Mutating a nanobody against a Streptomyces anti-sigma factor antagonist

The target is an anti-sigma factor antagonist from Streptomyces: MIQPRPLTVDHTSDRRGTLLTLCGELDYEATGCVQEALRHVRLSAGERLVLDLSAVTFCDSNGVTLLVGAHRTARAQDADLAVTGLLPPVAKVLRITGLDTVLAVYGTPEEAFADVP

The starting binder is a nanobody, numbered sequentially like the target: EVQLQASGGGFVQPGGSLRLSCAASGYISSDYFIGWFRQAPGKEREFVSAISLSSDGTTYYADSVKGRFTISRDNSKNTVYLQMNSLRAEDTATYYCAPAVLLDDRIINLEYDYWGQGTQVTVSS

All structures and outcomes here are computed predictions, and none has been tested by experiment.

Round 1 changes the binder's Leu103, in the CDR3 loop, to Trp. The leucine rests on the target's Val68, His71, Arg72 and Val102. The mutation is predicted to be detrimental to binding and is dropped. Tryptophan leaves Arg72 and reaches the target's Leu67, Leu81, Leu99 and Leu103, but contacts vanish elsewhere, including a salt bridge from binder Glu44 to target Arg95. Fitting the large ring probably shifts the binder.

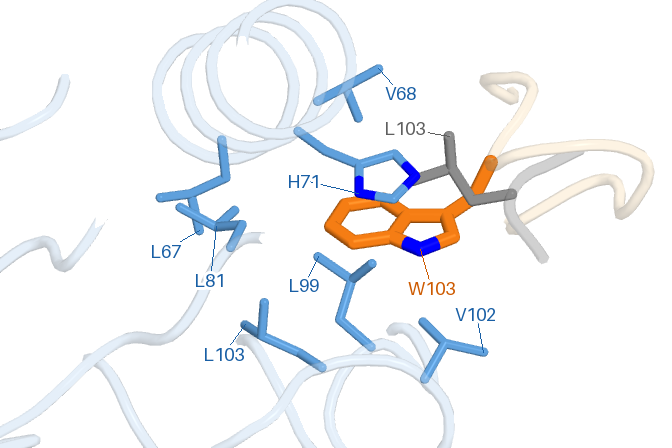
Leu103 to Trp near target Val68, His71 and Val102, with the old side chain gray, the new one orange and target residues blue. In every panel, a dashed line is a polar contact in that particular model; some don't hold up in repeat predictions, and the text doesn't count them.

Round 2 makes two CDR3 mutations, Ile108 to Val and Asn109 to Leu. The isoleucine lies against the target's Thr97, Gly98 and Leu99, while the asparagine only grazes Val64 and Thr97. Modelled with the target, the variant appears to bind more strongly, and it becomes the best design so far. Val108 keeps Thr97 and Leu99, while Leu109 rests on Thr97 and forms a backbone-to-backbone hydrogen bond with it. That bond may anchor the loop, though either mutation could be responsible.

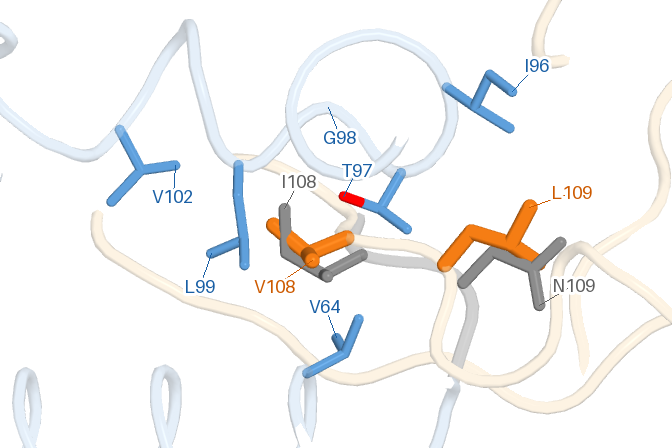
Ile108 to Val and Asn109 to Leu beside target Thr97, Gly98 and Leu99.

Round 3 changes Leu110, whose backbone hydrogen-bonds to the target's Ser61, to Met. This makes for an essentially unchanged binder in the prediction, so leucine stays. Methionine reaches the target's Thr65 and Val68, but the Ser61 bond goes, as does binder Val101's contact with Val68. Gains and losses plausibly cancel.

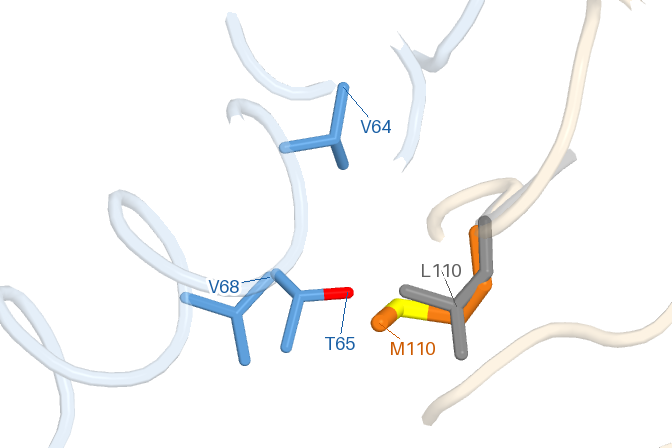
Leu110 to Met with target Val64, Thr65 and Val68.

Round 4 combines Leu109 to Phe with Tyr112 to Phe. Leu109 holds the target's Thr97, while Tyr112 hydrogen-bonds to the backbone of target Cys59 and sits among Asp60, Val64, Val93, Ile96 and Thr97. Compared with the best design so far, the pair produces tighter predicted binding, and both are kept. Phe109 retains only the backbone bond. Phe112 gives up Cys59, keeps the other neighbors, and adds packing and a backbone hydrogen bond with target Ser61. The binder's framework Arg45 also engages target Ile96. This largely nonpolar pocket may not need a hydroxyl, although the two mutations cannot be separated.

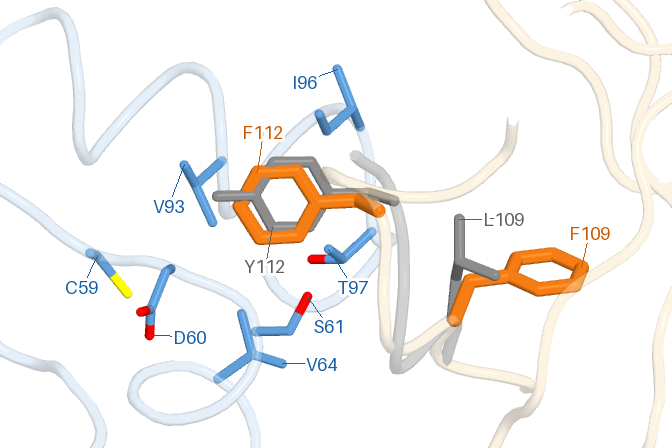
Tyr112 to Phe and Leu109 to Phe with target Cys59, Ser61, Val93, Ile96 and Thr97.

Round 5 tries Phe112 to Asp and Asp113 to Leu. Phe112 fills the pocket just described, and Asp113 lightly brushes the target's Asp60 and Ser61. Placed in the best design so far, these mutations shift predicted binding very unfavorably and are discarded. No reliable complex emerges. A likely cause is replacing a ring with a negative charge among nonpolar residues and beside Asp60, though Leu113 may contribute.

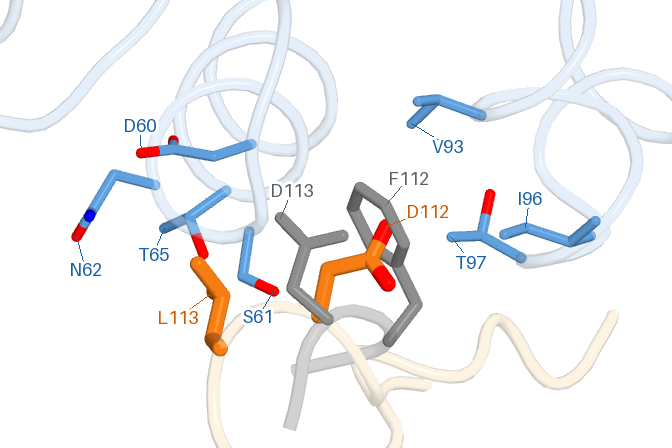
Phe112 to Asp and Asp113 to Leu, overlaid on the earlier design's pose, near target Asp60, Ser61 and Val93.

Round 6 brings Leu103 to Phe, Asp104 to Glu and Glu111 to Ser. Leu103 occupies its patch around target Val68, and Glu111 hardly meets target Ser61. Asp104 hydrogen-bonds to the target's His71, forms a salt bridge with Arg75 and touches Val102. The set is predicted to be highly detrimental and is rejected. The binder has no dependable placement, perhaps because a bulkier ring and a longer acid misfit adjoining sites.

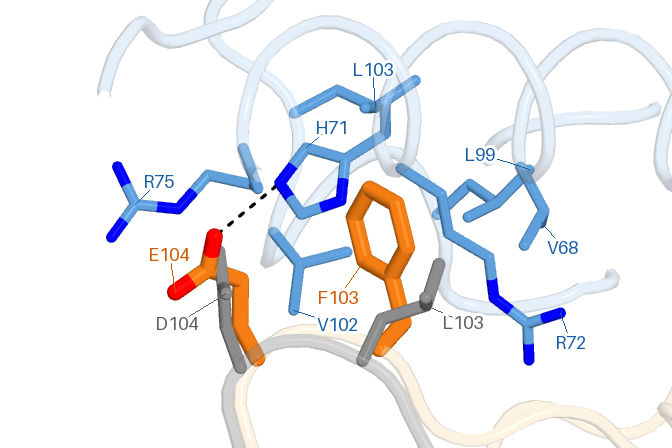
Leu103 to Phe and Asp104 to Glu near target Val68, His71 and Arg75.

Round 7 introduces Asp104 to His, Phe109 to Tyr and Phe112 to Tyr. These positions hold the target's His71 and Arg75, its Thr97 backbone and its Val93 pocket, respectively. The modelled variant seems a weaker binder and is set aside. Tyr109 keeps the backbone bond and Tyr112 exchanges the Ser61 bond for one to Cys59, but His104 scarcely reaches its partners. Losing the salt bridge and the His71 bond is the most evident explanation, though not an isolated one.

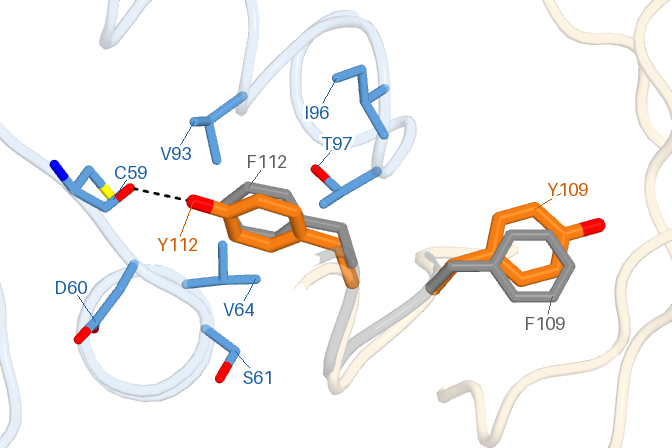
Phe112 to Tyr and Phe109 to Tyr with target Cys59, Ser61 and Thr97.

Round 8 pairs Arg106 to Met with Leu110 to Phe. Arg106 hydrogen-bonds to the backbone of target Thr101 and lies along Thr101 and Val102, while Leu110 now only skims target Ser61, Val64 and Thr65. The pair makes for a much worse predicted binder and is not kept. The complex cannot be modelled with confidence. Methionine lacks arginine's hydrogen-bonding tip, and a rigid ring at 110 may crowd the target's helix.

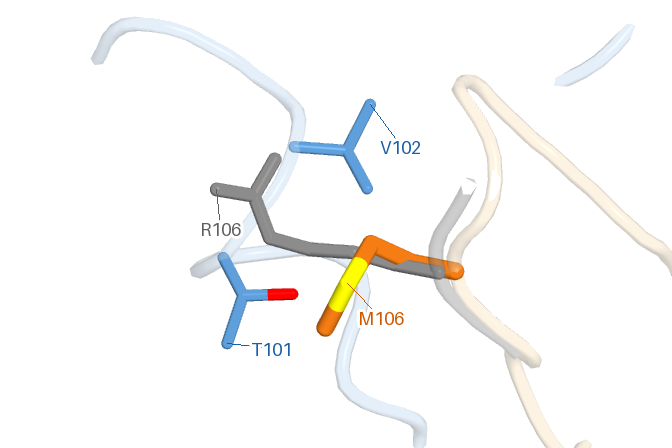
Arg106 to Met beside target Thr101 and Val102.

Round 9 tests Asp104 to Thr and Arg106 to Asp, altering the partners of the target's His71, Arg75 and Thr101. Compared with the best design so far, they produce far looser predicted binding and are abandoned. No trustworthy arrangement is found. Threonine cannot form a salt bridge and aspartate cannot donate arginine's hydrogen bond, so two polar anchors probably go at once.

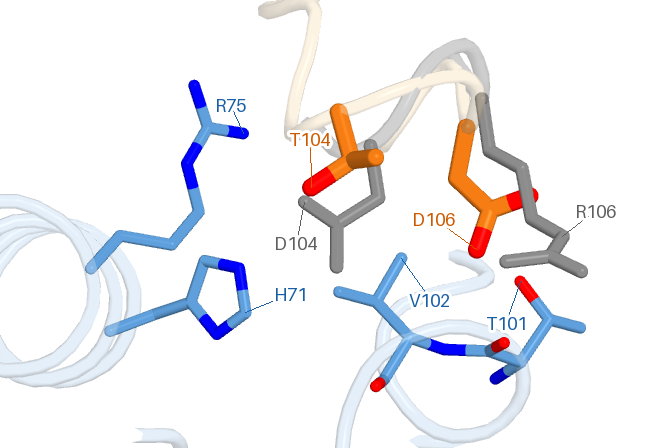
Arg106 to Asp and Asp104 to Thr, superimposed on the earlier design's pose, with target His71, Arg75 and Thr101.

Round 10 changes Glu111, at the fringe of target Ser61, to Phe, and the pocket-filling Phe112 to Ser. These mutations shift computed binding sharply for the worse and are discarded. Both new residues merely graze Ser61. Serine is presumably too small to reach the target's Val93, Ile96 and Thr97, and a ring one position earlier does not replace those contacts.

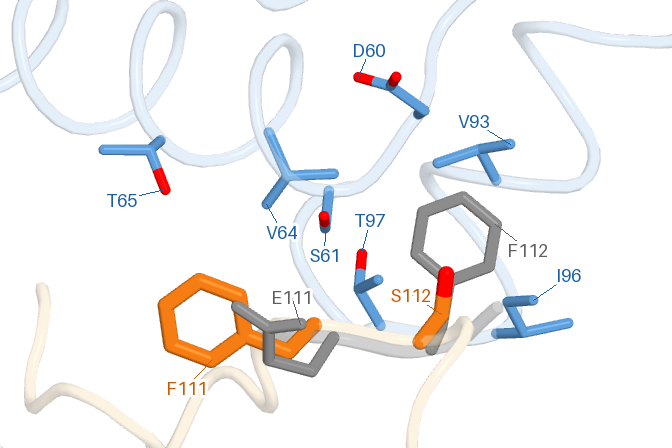
Phe112 to Ser and Glu111 to Phe near target Ser61, Val93 and Ile96.

Round 11 combines Arg106 to Tyr, at the contact with target Thr101 and Val102, with Phe112 to Leu in the pocket. The combination is predicted to be detrimental and is dropped. Tyr106 keeps the packing without the hydrogen bond. Leu112 retains the target's Asp60, Val93 and the Ser61 bond but loses Val64, Ile96 and Thr97, suggesting that a nonpolar side chain also needs the right shape.

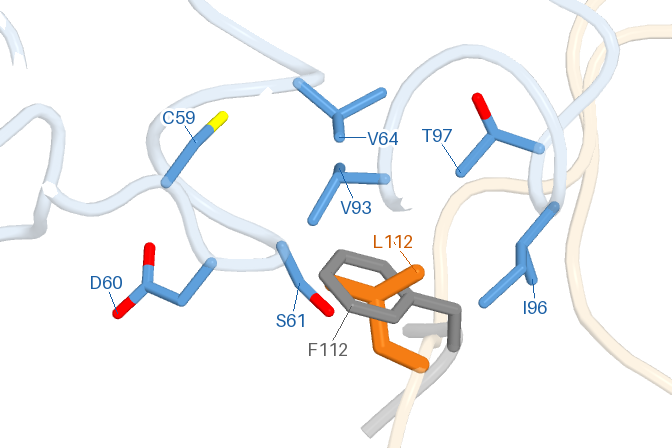
Phe112 to Leu with target Asp60, Val93, Ile96 and Thr97.

Round 12 tries Val108 to Thr and Phe112 to Ile. The valine rests on target Thr97 and Leu99, and the phenylalanine spans the pocket from Asp60 to Thr97. In the modelled complex this variant appears weaker, so it is not adopted. Thr108 preserves valine's contacts and binder Glu111 gains a hydrogen bond to target Ser61, but Ile112 misses Val64 and Thr97. An underfilled pocket or a hydroxyl beside Leu99 could explain the decline.

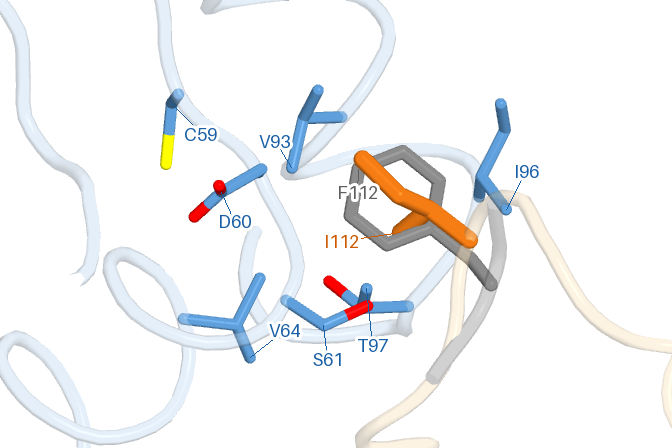
Phe112 to Ile with target Val64, Val93, Ile96 and Thr97.

Round 13 makes Leu103 to Ile and Arg106 to Trp, changing two residues that both touch the target's Val102. The prediction is a far worse binder, and neither mutation is kept. Its position on the target is uncertain. Isoleucine branches closer to the backbone than leucine and may fit poorly, while tryptophan is unlikely to reproduce arginine's bond to target Thr101.

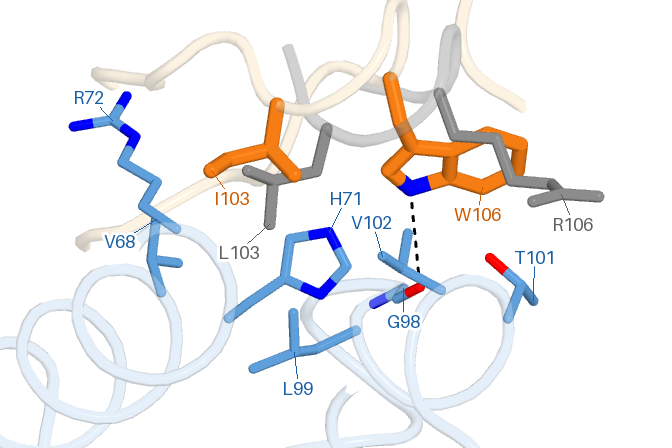
Leu103 to Ile and Arg106 to Trp near target Val68, Thr101 and Val102.

Round 14 pairs Leu103 to Tyr, on the patch around target Val68, with Arg106 to Gln, next to target Thr101. Relative to the best design so far, computed binding is much looser, and the pair is rejected. There is no credible complex to inspect. Tyrosine may be too bulky, and glutamine, although a hydrogen-bond donor, is shorter than arginine and uncharged.

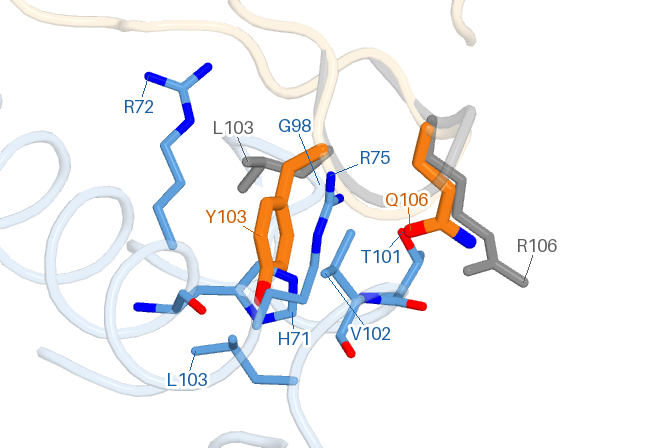
Leu103 to Tyr and Arg106 to Gln, laid onto the earlier design's pose, with target His71, Thr101 and Val102.

Round 15 returns to Leu110 to Met, now in the design carrying Phe109 and Phe112, where the leucine only skims target Ser61, Val64 and Thr65. The mutation shifts predicted binding favorably and joins the best design so far. Methionine settles against the target's Val64, Thr65 and Val68, although binder Arg45 loses its hydrogen bond to target Ile96. Unlike in round 3, position 110 has no Ser61 bond to surrender, which may be why the same mutation now pays off.

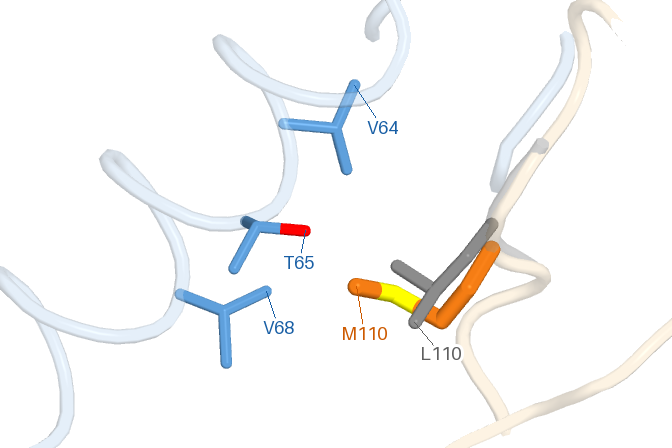
Leu110 to Met beside target Val64, Thr65 and Val68.

Round 16 changes Leu102 to Phe and Leu103 to Phe in the binder. The first hardly touches target Arg72, while the second covers Val68, His71, Arg72 and Val102. Together they are predicted to be strongly detrimental and are dropped. No convincing binding mode remains. Crowding at 103 would agree with the other aromatic replacements there, though Phe102 may share the blame.

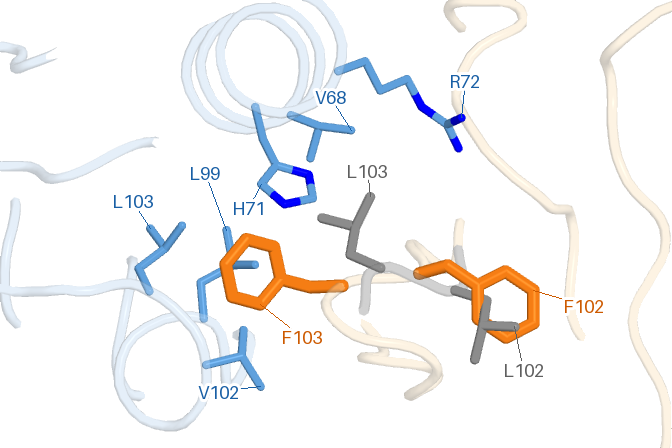
Leu103 to Phe and Leu102 to Phe near target Val68, His71 and Arg72.

Round 17 introduces Ile107 to Trp, Glu111 to Asp and Phe112 to His. Ile107 and Glu111 only brush target Thr97 and Ser61, respectively, while Phe112 occupies the pocket. The modelled variant seems a stronger binder, and all three are carried forward. Trp107 and Asp111 remain peripheral. His112 keeps the pocket contacts except Val64 and adds another hydrogen bond to Ser61, while binder Leu103 slips off target Arg72 and Asp104 off Val102. A flat, polar ring may suit a nonpolar pocket with a polar rim, but the credit belongs to the set.

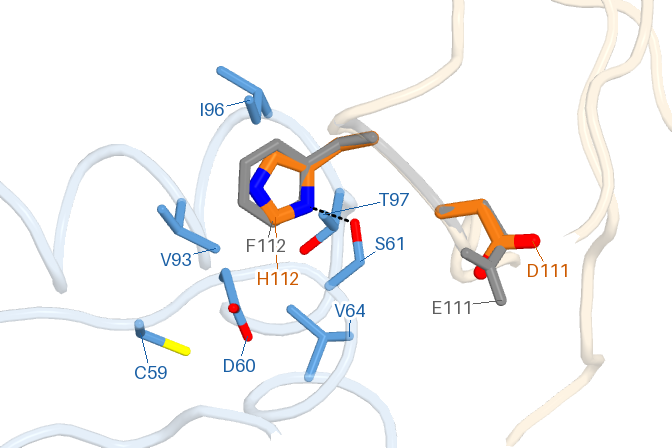
Phe112 to His and Glu111 to Asp with target Asp60, Ser61, Val93 and Ile96.

Round 18 changes Val108, which rests on target Thr97 and Leu99, to Asp. This makes for a much worse predicted binder, so valine stays. The complex can no longer be placed reliably, probably because burying a charge against Leu99 is costly.

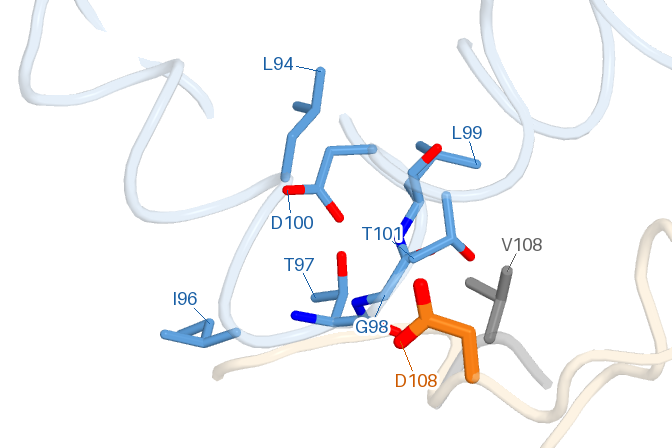
Val108 to Asp, overlaid on the earlier design's pose, near target Thr97, Leu99 and Asp100.

The best design overall comes from round 17. It carries Trp107, Val108, Phe109, Met110, Asp111 and His112, has a confidently modelled interface, and is predicted to bind far better than the starting nanobody.

Its sequence is: EVQLQASGGGFVQPGGSLRLSCAASGYISSDYFIGWFRQAPGKEREFVSAISLSSDGTTYYADSVKGRFTISRDNSKNTVYLQMNSLRAEDTATYYCAPAVLLDDRWVFMDHDYWGQGTQVTVSS

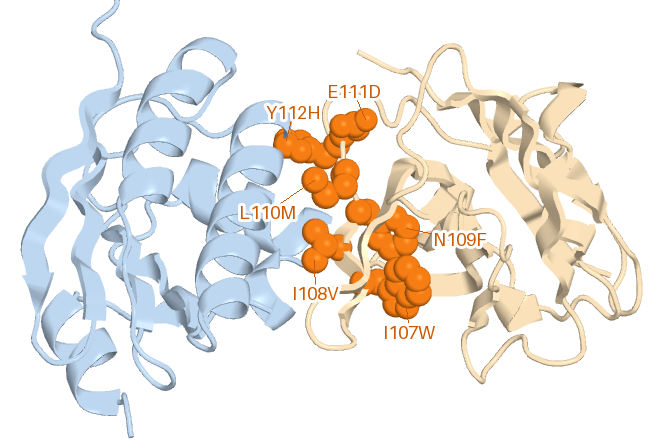
The whole final complex, with the target pale blue, the binder pale orange and side chains that differ from the start as orange spheres.

Against this target, the predictions favor a CDR3 that covers a mostly nonpolar, helical surface and secures its edges with polar contacts. Binder position 112 does best with a flat ring, histidine or phenylalanine, against target Val93, Ile96 and Thr97, with hydrogen bonding to Ser61, which binder Asp113 also engages. Position 103 favors leucine on target Val68, His71 and Val102, and position 108 a compact nonpolar residue on Thr97 and Leu99. Flexible methionine at 110 can reach target Val64, Thr65 and Val68, depending on its neighbors.

Among the polar anchors, the predictions favor keeping Asp104 for the target's His71 and Arg75, Arg106 along its Thr101 and Val102, and the backbone bond from position 109 to its Thr97. The framework's Arg45 and Trp115 add packing on target Ile96.

They disfavor tryptophan at 103 and aspartate at 108, each tested alone. With less certainty, because other mutations came along, they also disfavor other replacements of Leu103, any tested replacement of Asp104 or Arg106, and small, acidic or aliphatic side chains at 112.